Biochemist: The target is a DNA polymerase beta domain protein region from the Bacteroidota/Chlorobiota group.

Its sequence is: METTQNIANKLSKLKVRLKERYPISSMALFGSYARNEQTDTSDVDIMVEFDGKIGIRFIDLANEIEKALGLKVDLVSKKGIKEQYLNTILSDLIYV

The starting nanobody is: EVQLVESGGGLVQPGGSLRLSCTASGMIDKAAFVGWYRQAPGNQRELAATITKYFETIYADSVKGRFTISRDKNTVYLQMNSLKPEDTAVYYCHLDLGLGYPPGNNYWGQGTQVTVSS

Computed backbone of the complex, before any changes:
């Protein structure tokens, strides 16, 4: 089981490389990892903001993060968050 | 074991509509991505549309504005409007549970033929 600090550190380093190829403006953890409630089967929930078009490369980004972390990743864009989930997600954010 | 059952393909005239369905017993809720890829004869399989666990939708540029993906607990749907002959392909339901590298958490349906006759 990965700790929240370890995942955040890995994502912070990864973000530097990802910004070279993807139009990422910010990246944050949310969900169980952000709340320190994760289990061995928990997904890593990640919110990203983009400052350019991503399109279908969103899938490539999610897969690249998943490969780098070795954990199941659920990626969501800030613009893509439905209003009914927005308050919940924003209350837990840990920016990297 | 995940089984993907597709339906809704067929023959339609240009400008027509079809609605594809794919049922995946109990696994749609857990998928990082669930959606549709398509393959025309002699071409590579390509993404048409996919939807995430958080209901974010992603479309290939070639179908954006004409296709709408949606899902419920057990089924993912693709509403295809304003169909063109270039949409003719076998459409494959695809479920990615995460950790899709190496491929062991990716599941594919048998495919359903969509034919748009000019």
């Amino acid at each position: 089981m990965e700790t929240t600090q370890n995942i955040a550190n890995k994502l912070s380093k990864l973000k530097v490389r990802l910004k070279e190829r993807y139009p990422i403006s910010s990246m944050a953890l949310f969900g169980s990892y952000a709340r320190n409630e994760q289990t061995d089967t928990s997904d890593v929930d990640i919110m990203v903001e983009f400052d350019g078009k991503i399109g279908i490369r969103f899938i490539d980004l999610a897969n690249e993060i998943e490969k780098a972390l070795g954990l199941k990743v659920d990626l969501v864009s800030k613009k893509g968050i439905k209003e009914q989930y927005l308050n919940t997600i924003l209350s837990d954010l840990i920016y990297v | 074991e995940v089984q993907l059952v597709e339906s809704g393909g067929g023959l339609v005239q240009p400008g027509g509509s079809l609605r594809l369905s794919c049922t995946a017993s109990g696994m749609i809720d857990k998928a990082a991505f669930v959606g549709w890829y398509r393959q025309a004869p002699g071409n590579q399989r390509e993404l048409a549309a996919t939807i995430t666990k958080y209901f974010e939708t992603i479309y290939a540029d070639s179908v954006k504005g004409r296709f709408t993906i949606s899902r419920d607990k057990n089924t993912v749907y693709l509403q295809m409007n304003s169909l063109k002959p270039e949409d003719t392909a076998v459409y494959y339901c695809h479920l990615d549970l995460g950790l899709g590298y190496p491929p062991g958490n990716n599941y594919w349906g048998q495919g359903t033929q969509v034919t748009v006759s000019s």

Structural biologist: Every structure and outcome here is a computed prediction, with no binding measurements behind it.

Biochemist: Numbering each chain sequentially, what does Ala32Lys in the binder's CDR1 do?

Structural biologist: This design is expected to be a stronger binder than the start, and becomes the parent. Alanine only grazes the target's Val73 and Asp74. Lysine reaches a target helix, hydrogen bonding to Asn63 and lying against Glu66, with which it forms a salt bridge. Its length and positive charge seem to suit that polar, acidic patch.

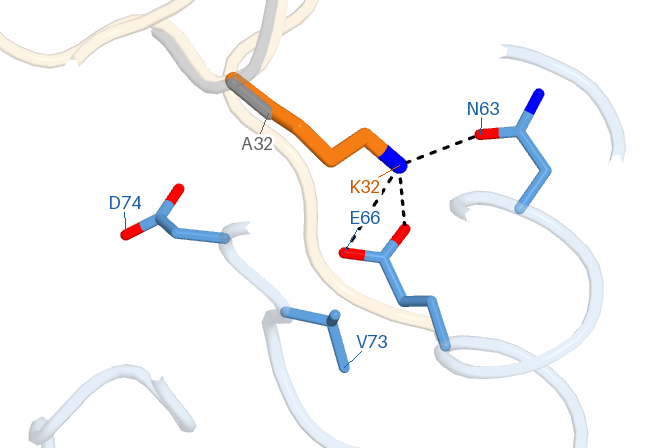
Ala32Lys, with the old side chain in gray, the new one in orange, and target residues Asn63, Glu66, Val73 and Asp74 in blue. Each close-up shows one of several predicted models, with close polar atoms joined by dashes; the text counts only contacts that most of the models share.

Biochemist: What about Gly98Gln in CDR3?

Structural biologist: It is expected to be a much weaker binder, so glycine stays. Glycine lightly brushes the target's Glu66 and Lys72, while glutamine rests against Glu66 and hydrogen bonds to it. Despite some added CDR2 contacts, the binder loses backbone hydrogen bonds from Lys30 to target Lys72 and from Leu99 to target Glu66, along with Lys32's packing against Glu66. The added side chain may displace its neighbours.

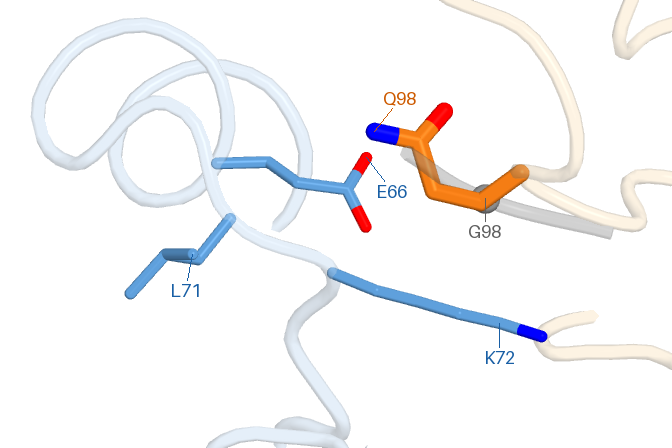
Gly98Gln beside the target's Glu66, Leu71 and Lys72.

Biochemist: How does Tyr54Glu in CDR2 fare?

Structural biologist: A far weaker binder is expected, and the parent stands. Tyrosine lies against the target's Phe30, Asp74 and Val76 and hydrogen bonds to Asp45. With glutamate, the nanobody cannot be placed reliably. Losing the ring and bringing a negative charge near those aspartates probably both hurt.

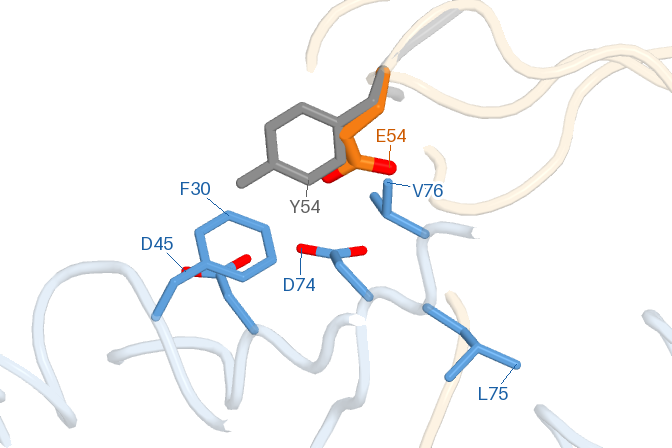
Tyr54Glu laid onto the parent's pose, with target residues Phe30, Asp45, Asp74 and Val76.

Biochemist: And Leu97Ile in CDR3?

Structural biologist: Predicted binding is about the same, and the parent keeps leucine. Either residue makes a backbone hydrogen bond with the target's Lys72, which plausibly explains why rearranging the side chain matters little.

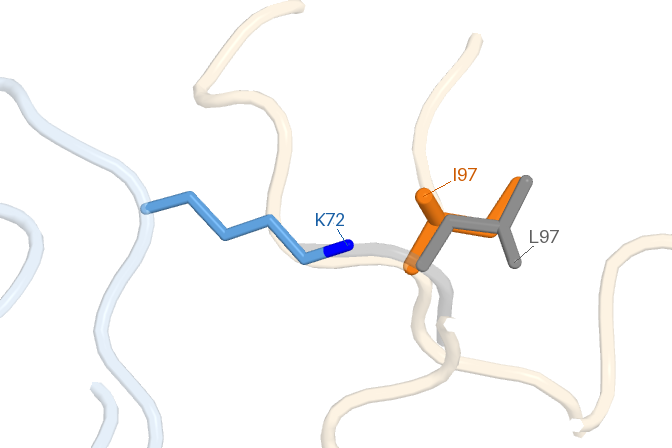
Leu97Ile next to the target's Lys72.

Biochemist: What happens with Asp96Asn+Gly100Ala, both in CDR3?

Structural biologist: The design is expected to be a weaker binder, so neither change is kept. Asp96's faint contact with target Asn63 disappears with asparagine, and neither glycine nor alanine at 100 touches the target consistently. Elsewhere, the binder's Lys30 loses its backbone hydrogen bond to Lys72, and Lys32 its packing against Glu66. The cost may be indirect, and it cannot be assigned to either change.

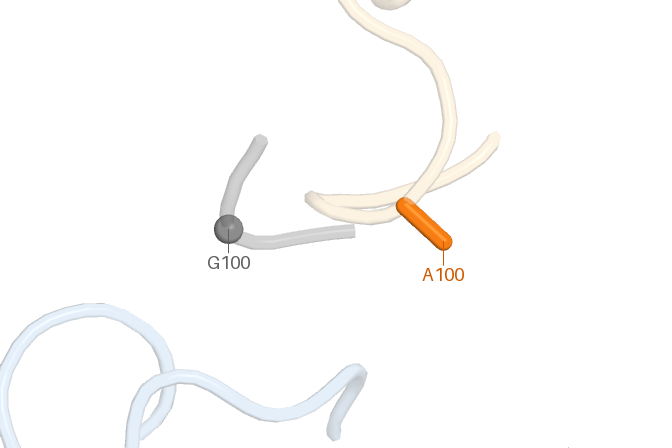
Gly100Ala, with the old binder laid onto the new pose and no target residue near enough to draw.

Biochemist: Back in CDR2, what comes of Glu56Ser?

Structural biologist: The expectation is a much weaker binder, and the change is dropped. Glutamate fits against the target's Phe58, Ser77 and Gly80, hydrogen bonding to both the backbone and side chain of Ser77. Serine merely skims Val76, Ser77, Gly80 and Ile81. It seems too short to hold those bonds, and new packing between binder Tyr54 and target Asp45 does not compensate.

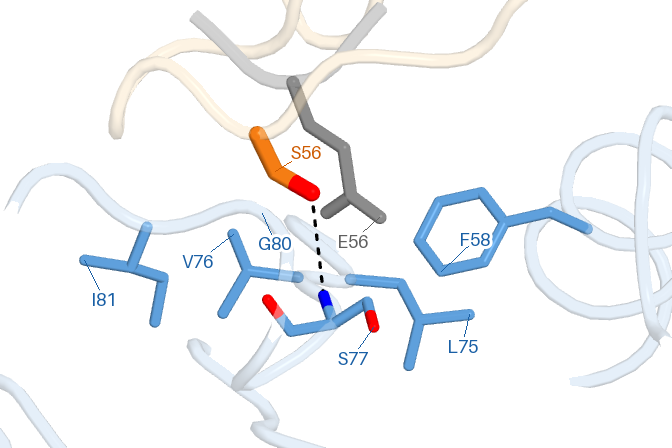
Glu56Ser among target residues Phe58, Val76, Ser77, Gly80 and Ile81.

Biochemist: What does Lys32Gly do in CDR1?

Structural biologist: It is expected to make a far weaker binder, so lysine remains. The hydrogen bond to target Asn63 and the salt bridge and packing with Glu66 all vanish, leaving a glancing contact with Asp74. Glycine has no side chain to reach the helix, which likely accounts for the loss.

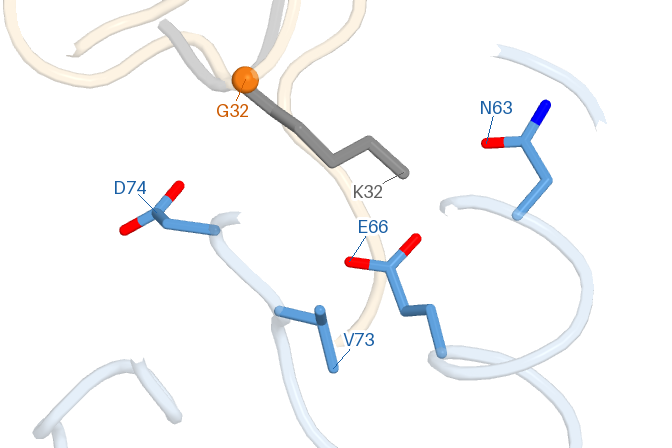
Lys32Gly with the target's Asn63, Glu66, Val73 and Asp74.

Biochemist: How about Leu99Ile in CDR3?

Structural biologist: This one is expected to be a stronger binder, and Ile99 joins Lys32 in the parent. Leucine's backbone hydrogen bond to target Glu66 is preserved, and isoleucine also nestles against Glu66, Gly70, Leu71 and Lys72. Leucine has that packing in the starting design but lacks it once Lys32 is present. Branching closer to the backbone may fit better in this setting, where the target's helix gives way to a loop.

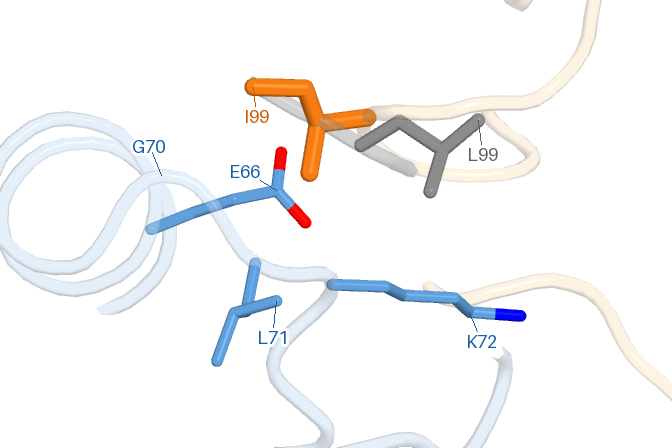
Leu99Ile alongside target residues Glu66, Gly70, Leu71 and Lys72.

Biochemist: And next door, Gly98Phe?

Structural biologist: A much weaker binder is expected, leaving the parent unchanged. Where glycine hardly meets the target, the ring leans on its Leu71 and Lys72. However, binder Ile99 loses contact with target Gly70, and binder Tyr54 loses its hydrogen bond to Asp45. As with glutamine, bulk here appears to gain local contact while disturbing the wider fit.

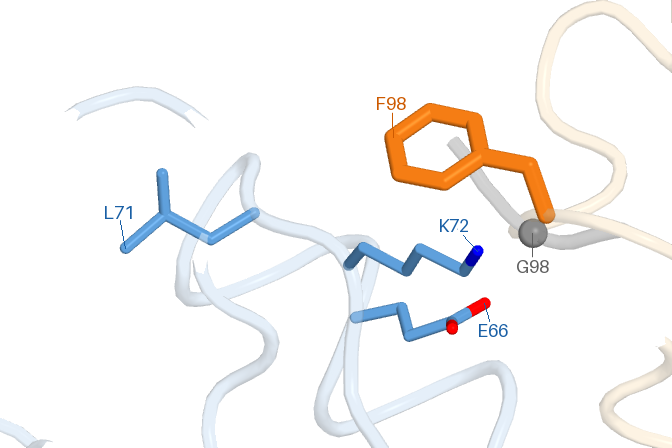
Gly98Phe near the target's Glu66, Leu71 and Lys72.

Biochemist: What is the result of Glu56Gln+Gly100Leu, in CDR2 and CDR3?

Structural biologist: The pair is expected to give a weaker binder and is set aside. Glutamine keeps the hydrogen bond to the backbone of target Ser77 and gains contact with Val76, but gives up Phe58 and the bond to Ser77's side chain. Leucine, unlike glycine, settles against the target's Glu66, Gly70 and Leu71. Meanwhile, binder Ile99 trades Gly70 for Lys67, and binder Lys30 and Leu97 lose their backbone hydrogen bonds to Lys72. Leucine may crowd CDR3, though either change could be responsible.

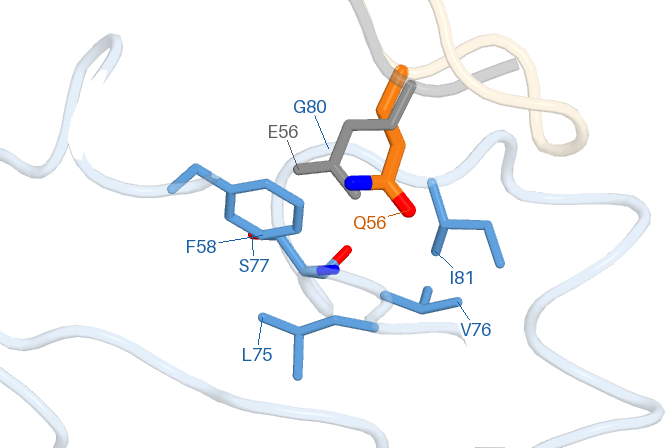
Glu56Gln with target residues Phe58, Val76, Ser77 and Gly80.

Biochemist: Where does Tyr54Gln+Ile99Lys, in the same loops, lead?

Structural biologist: It is expected to be a far weaker binder, and neither change carries forward. No dependable bound arrangement emerges. In the parent, Tyr54 touches the target's Phe30, Val76 and Tyr85 and hydrogen bonds to Asp45, while Ile99 covers Glu66 and Gly70 through Lys72. Flexible polar side chains could spoil either patch, and their effects cannot be separated.

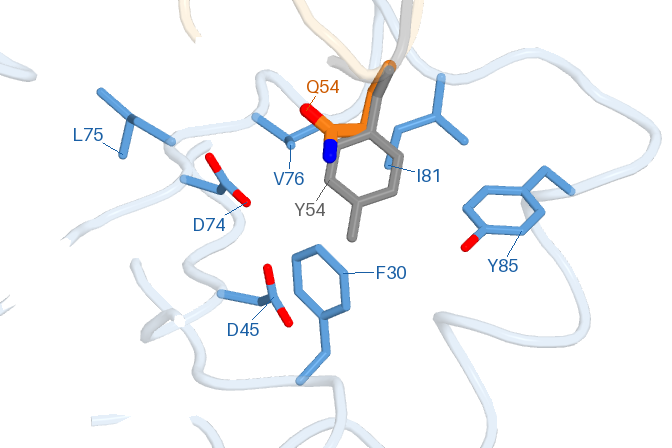
Tyr54Gln amid the target's Phe30, Asp45, Val76 and Tyr85.

Biochemist: What about Phe55Asp+Glu56Gln in CDR2?

Structural biologist: Together they are expected to make a stronger binder, which becomes the parent. Phe55 rests against the target's Lys82 and Tyr85. Aspartate stays against Tyr85, hydrogen bonds to it, and adds a backbone hydrogen bond with Lys82. Gln56 contacts the target's Val76 and Ser77 and retains the bond to Ser77's backbone, while losing Phe58, Gly80 and the bond to Ser77's side chain. The new polar contacts at 55 may outweigh those losses, but neither change appears alone, so the credit belongs to the pair.

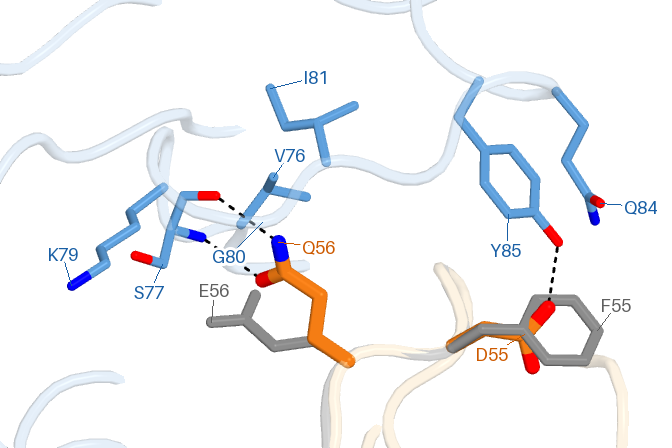
Phe55Asp+Glu56Gln beside target residues Val76, Ser77, Gly80 and Tyr85.

Biochemist: On this parent, what does Lys32Ala do?

Structural biologist: Restoring the original CDR1 residue is expected to yield a much weaker binder, so Lys32 stays. Without lysine's links to target Asn63 and Glu66, the binder's placement becomes uncertain. The changes adopted since apparently cannot stand in for that attachment.

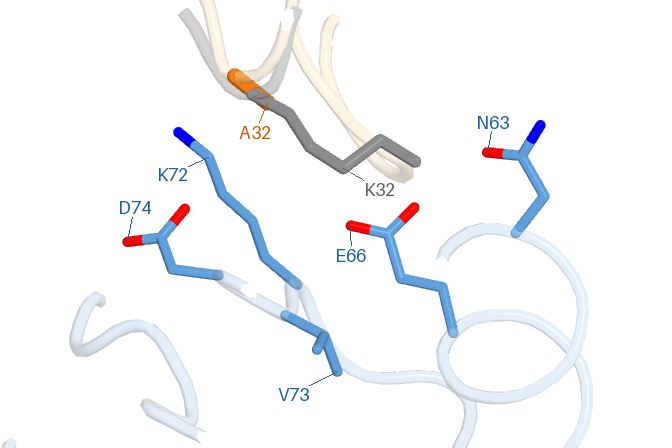
Lys32Ala near the target's Asn63, Glu66, Val73 and Asp74.

Biochemist: And Phe33Trp+Tyr54Glu, across CDR1 and CDR2?

Structural biologist: That design is expected to be a far weaker binder and is not kept. It has no trustworthy position on the target. The parent's Phe33 sits against the target's helical Phe58, Ile59 and Ala62, and its Tyr54 against Phe30, Val76 and Tyr85. Tryptophan might be too large, but Tyr54Glu alone is very damaging in an earlier parent, so this says little about Trp33.

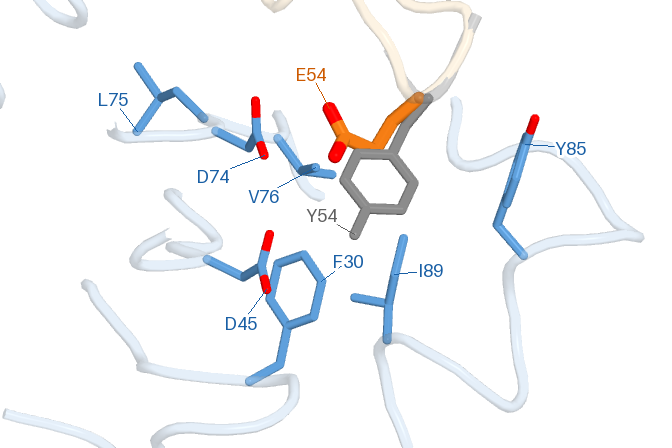
Tyr54Glu superimposed on the parent's pose, with target residues Phe30, Asp45, Val76 and Tyr85.

Biochemist: How does Lys32Ile compare with the parent?

Structural biologist: A much weaker binder is expected, and lysine is retained. The complex cannot be modelled with confidence. Isoleucine offers hydrophobic bulk, but its side chain can neither hydrogen bond to target Asn63 nor pair with Glu66. Taken with glycine and alanine, it suggests that this position needs reach and a charged tip.

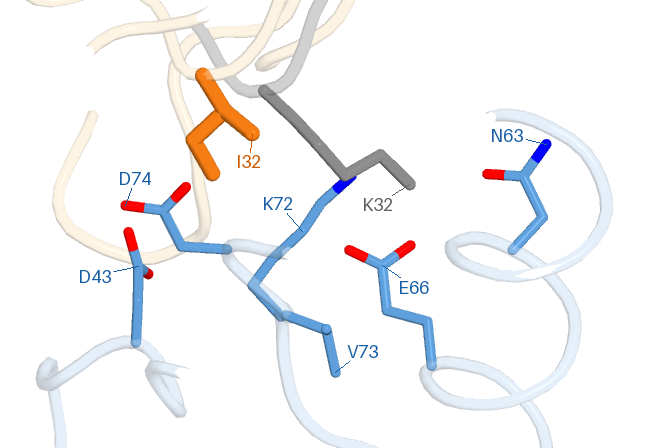
Lys32Ile with the target's Asn63, Glu66, Lys72 and Asp74.

Biochemist: What follows from Gly98Arg in CDR3?

Structural biologist: It is expected to be a much weaker binder, so the parent holds. Arginine turns glycine's light touch on target Lys72 into closer packing, and CDR2 picks up contacts with the target's Phe58, Ile81 and Lys82. Yet binder Lys30 loses its backbone hydrogen bond to Lys72, and Lys32 loses its bond to Asn63 and its packing against Glu66. Again, a large side chain here seems to unsettle other contacts.

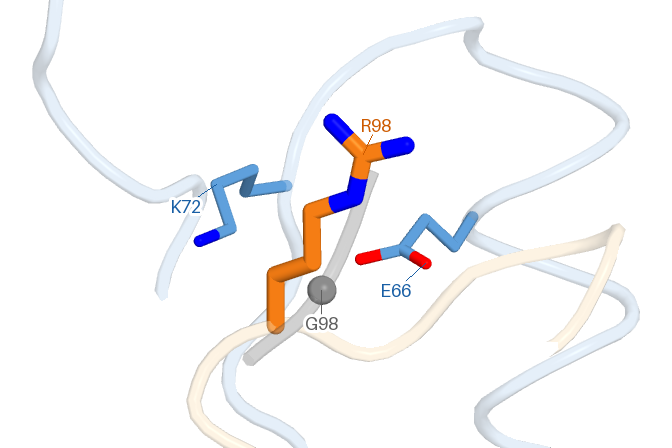
Gly98Arg next to target residues Glu66 and Lys72.

Biochemist: What about Phe33His in CDR1?

Structural biologist: The prediction is a far weaker binder, and phenylalanine stays. Its ring covers the hydrophobic patch of target Phe58, Ile59 and Ala62, whereas the histidine design finds no convincing fit. A smaller, more polar ring is probably a poor partner for that surface.

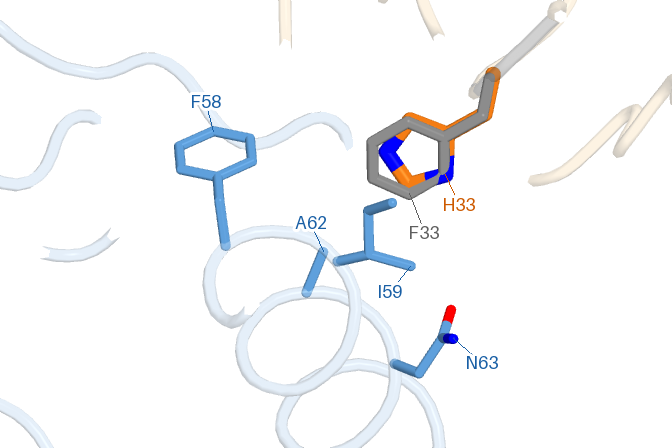
Phe33His laid onto the parent's pose, with the target's Phe58, Ile59, Ala62 and Asn63.

Biochemist: And Leu97Glu+Gly98Arg in CDR3?

Structural biologist: This is expected to be a much weaker binder, and both changes are dropped. Glu97 lacks leucine's backbone hydrogen bond to target Lys72 and makes no lasting contact, while Arg98 again lies against Lys72. CDR2 gains some packing, but the binder's Lys30 and Asp55 lose their backbone hydrogen bonds, and Ile99 leaves target Gly70. Gly98Arg alone already carries a large penalty, so the role of Glu97 is unclear.

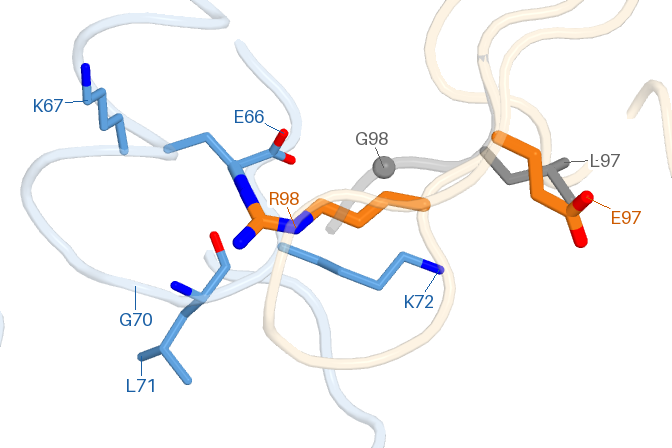
Leu97Glu+Gly98Arg alongside target residues Glu66, Gly70, Leu71 and Lys72.

Biochemist: Which design comes out best overall?

Structural biologist: The one carrying Ala32Lys+Phe55Asp+Glu56Gln+Leu99Ile. It is expected to be a far stronger binder than the start, and its interface is predicted with confidence.

Its sequence is: EVQLVESGGGLVQPGGSLRLSCTASGMIDKAKFVGWYRQAPGNQRELAATITKYDQTIYADSVKGRFTISRDKNTVYLQMNSLKPEDTAVYYCHLDLGIGYPPGNNYWGQGTQVTVSS

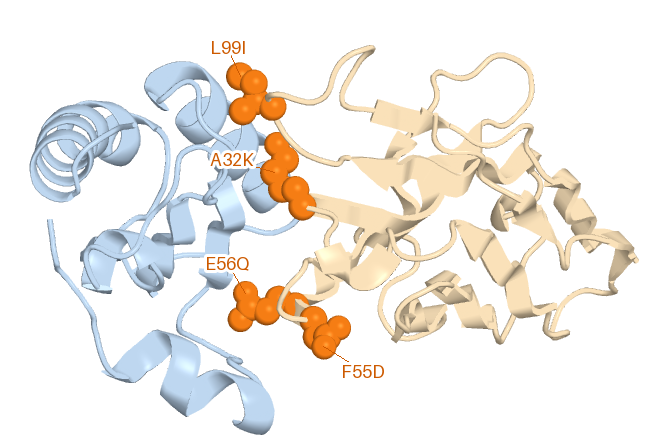
The whole final complex, with the target in pale blue, the binder in pale orange, and side chains that differ from the start as orange spheres.

Biochemist: So what does this target want from a binder?

Structural biologist: In CDR1, the predictions favor a long, positive side chain at 32, lysine, for the target's Asn63 and Glu66. Beside it they favor hydrophobic Phe33 for the target's Phe58, Ile59 and Ala62. The binder's Leu47, Thr50 and Ile58 also meet that helix, though no design varies them.

In CDR2, they favor Tyr54, with its ring against target Phe30, Val76 and Tyr85 and a hydrogen bond to Asp45. Polar Asp55 and Gln56 are favored as a pair, engaging the target's Lys82, Tyr85 and Ser77, while the binder's unchanged Lys53 forms salt bridges with Asp43 and Asp74. In CDR3, they favor glycine at 98 and branched, hydrophobic Ile99, with leucine and isoleucine about equal at 97.

They argue against short or nonpolar residues at 32, histidine at 33, glutamate at 54, serine at 56 and large side chains at 98. Extra contacts are not enough on their own: several designs that add them also lose backbone hydrogen bonds with the target's Lys72, and are expected to be weaker binders.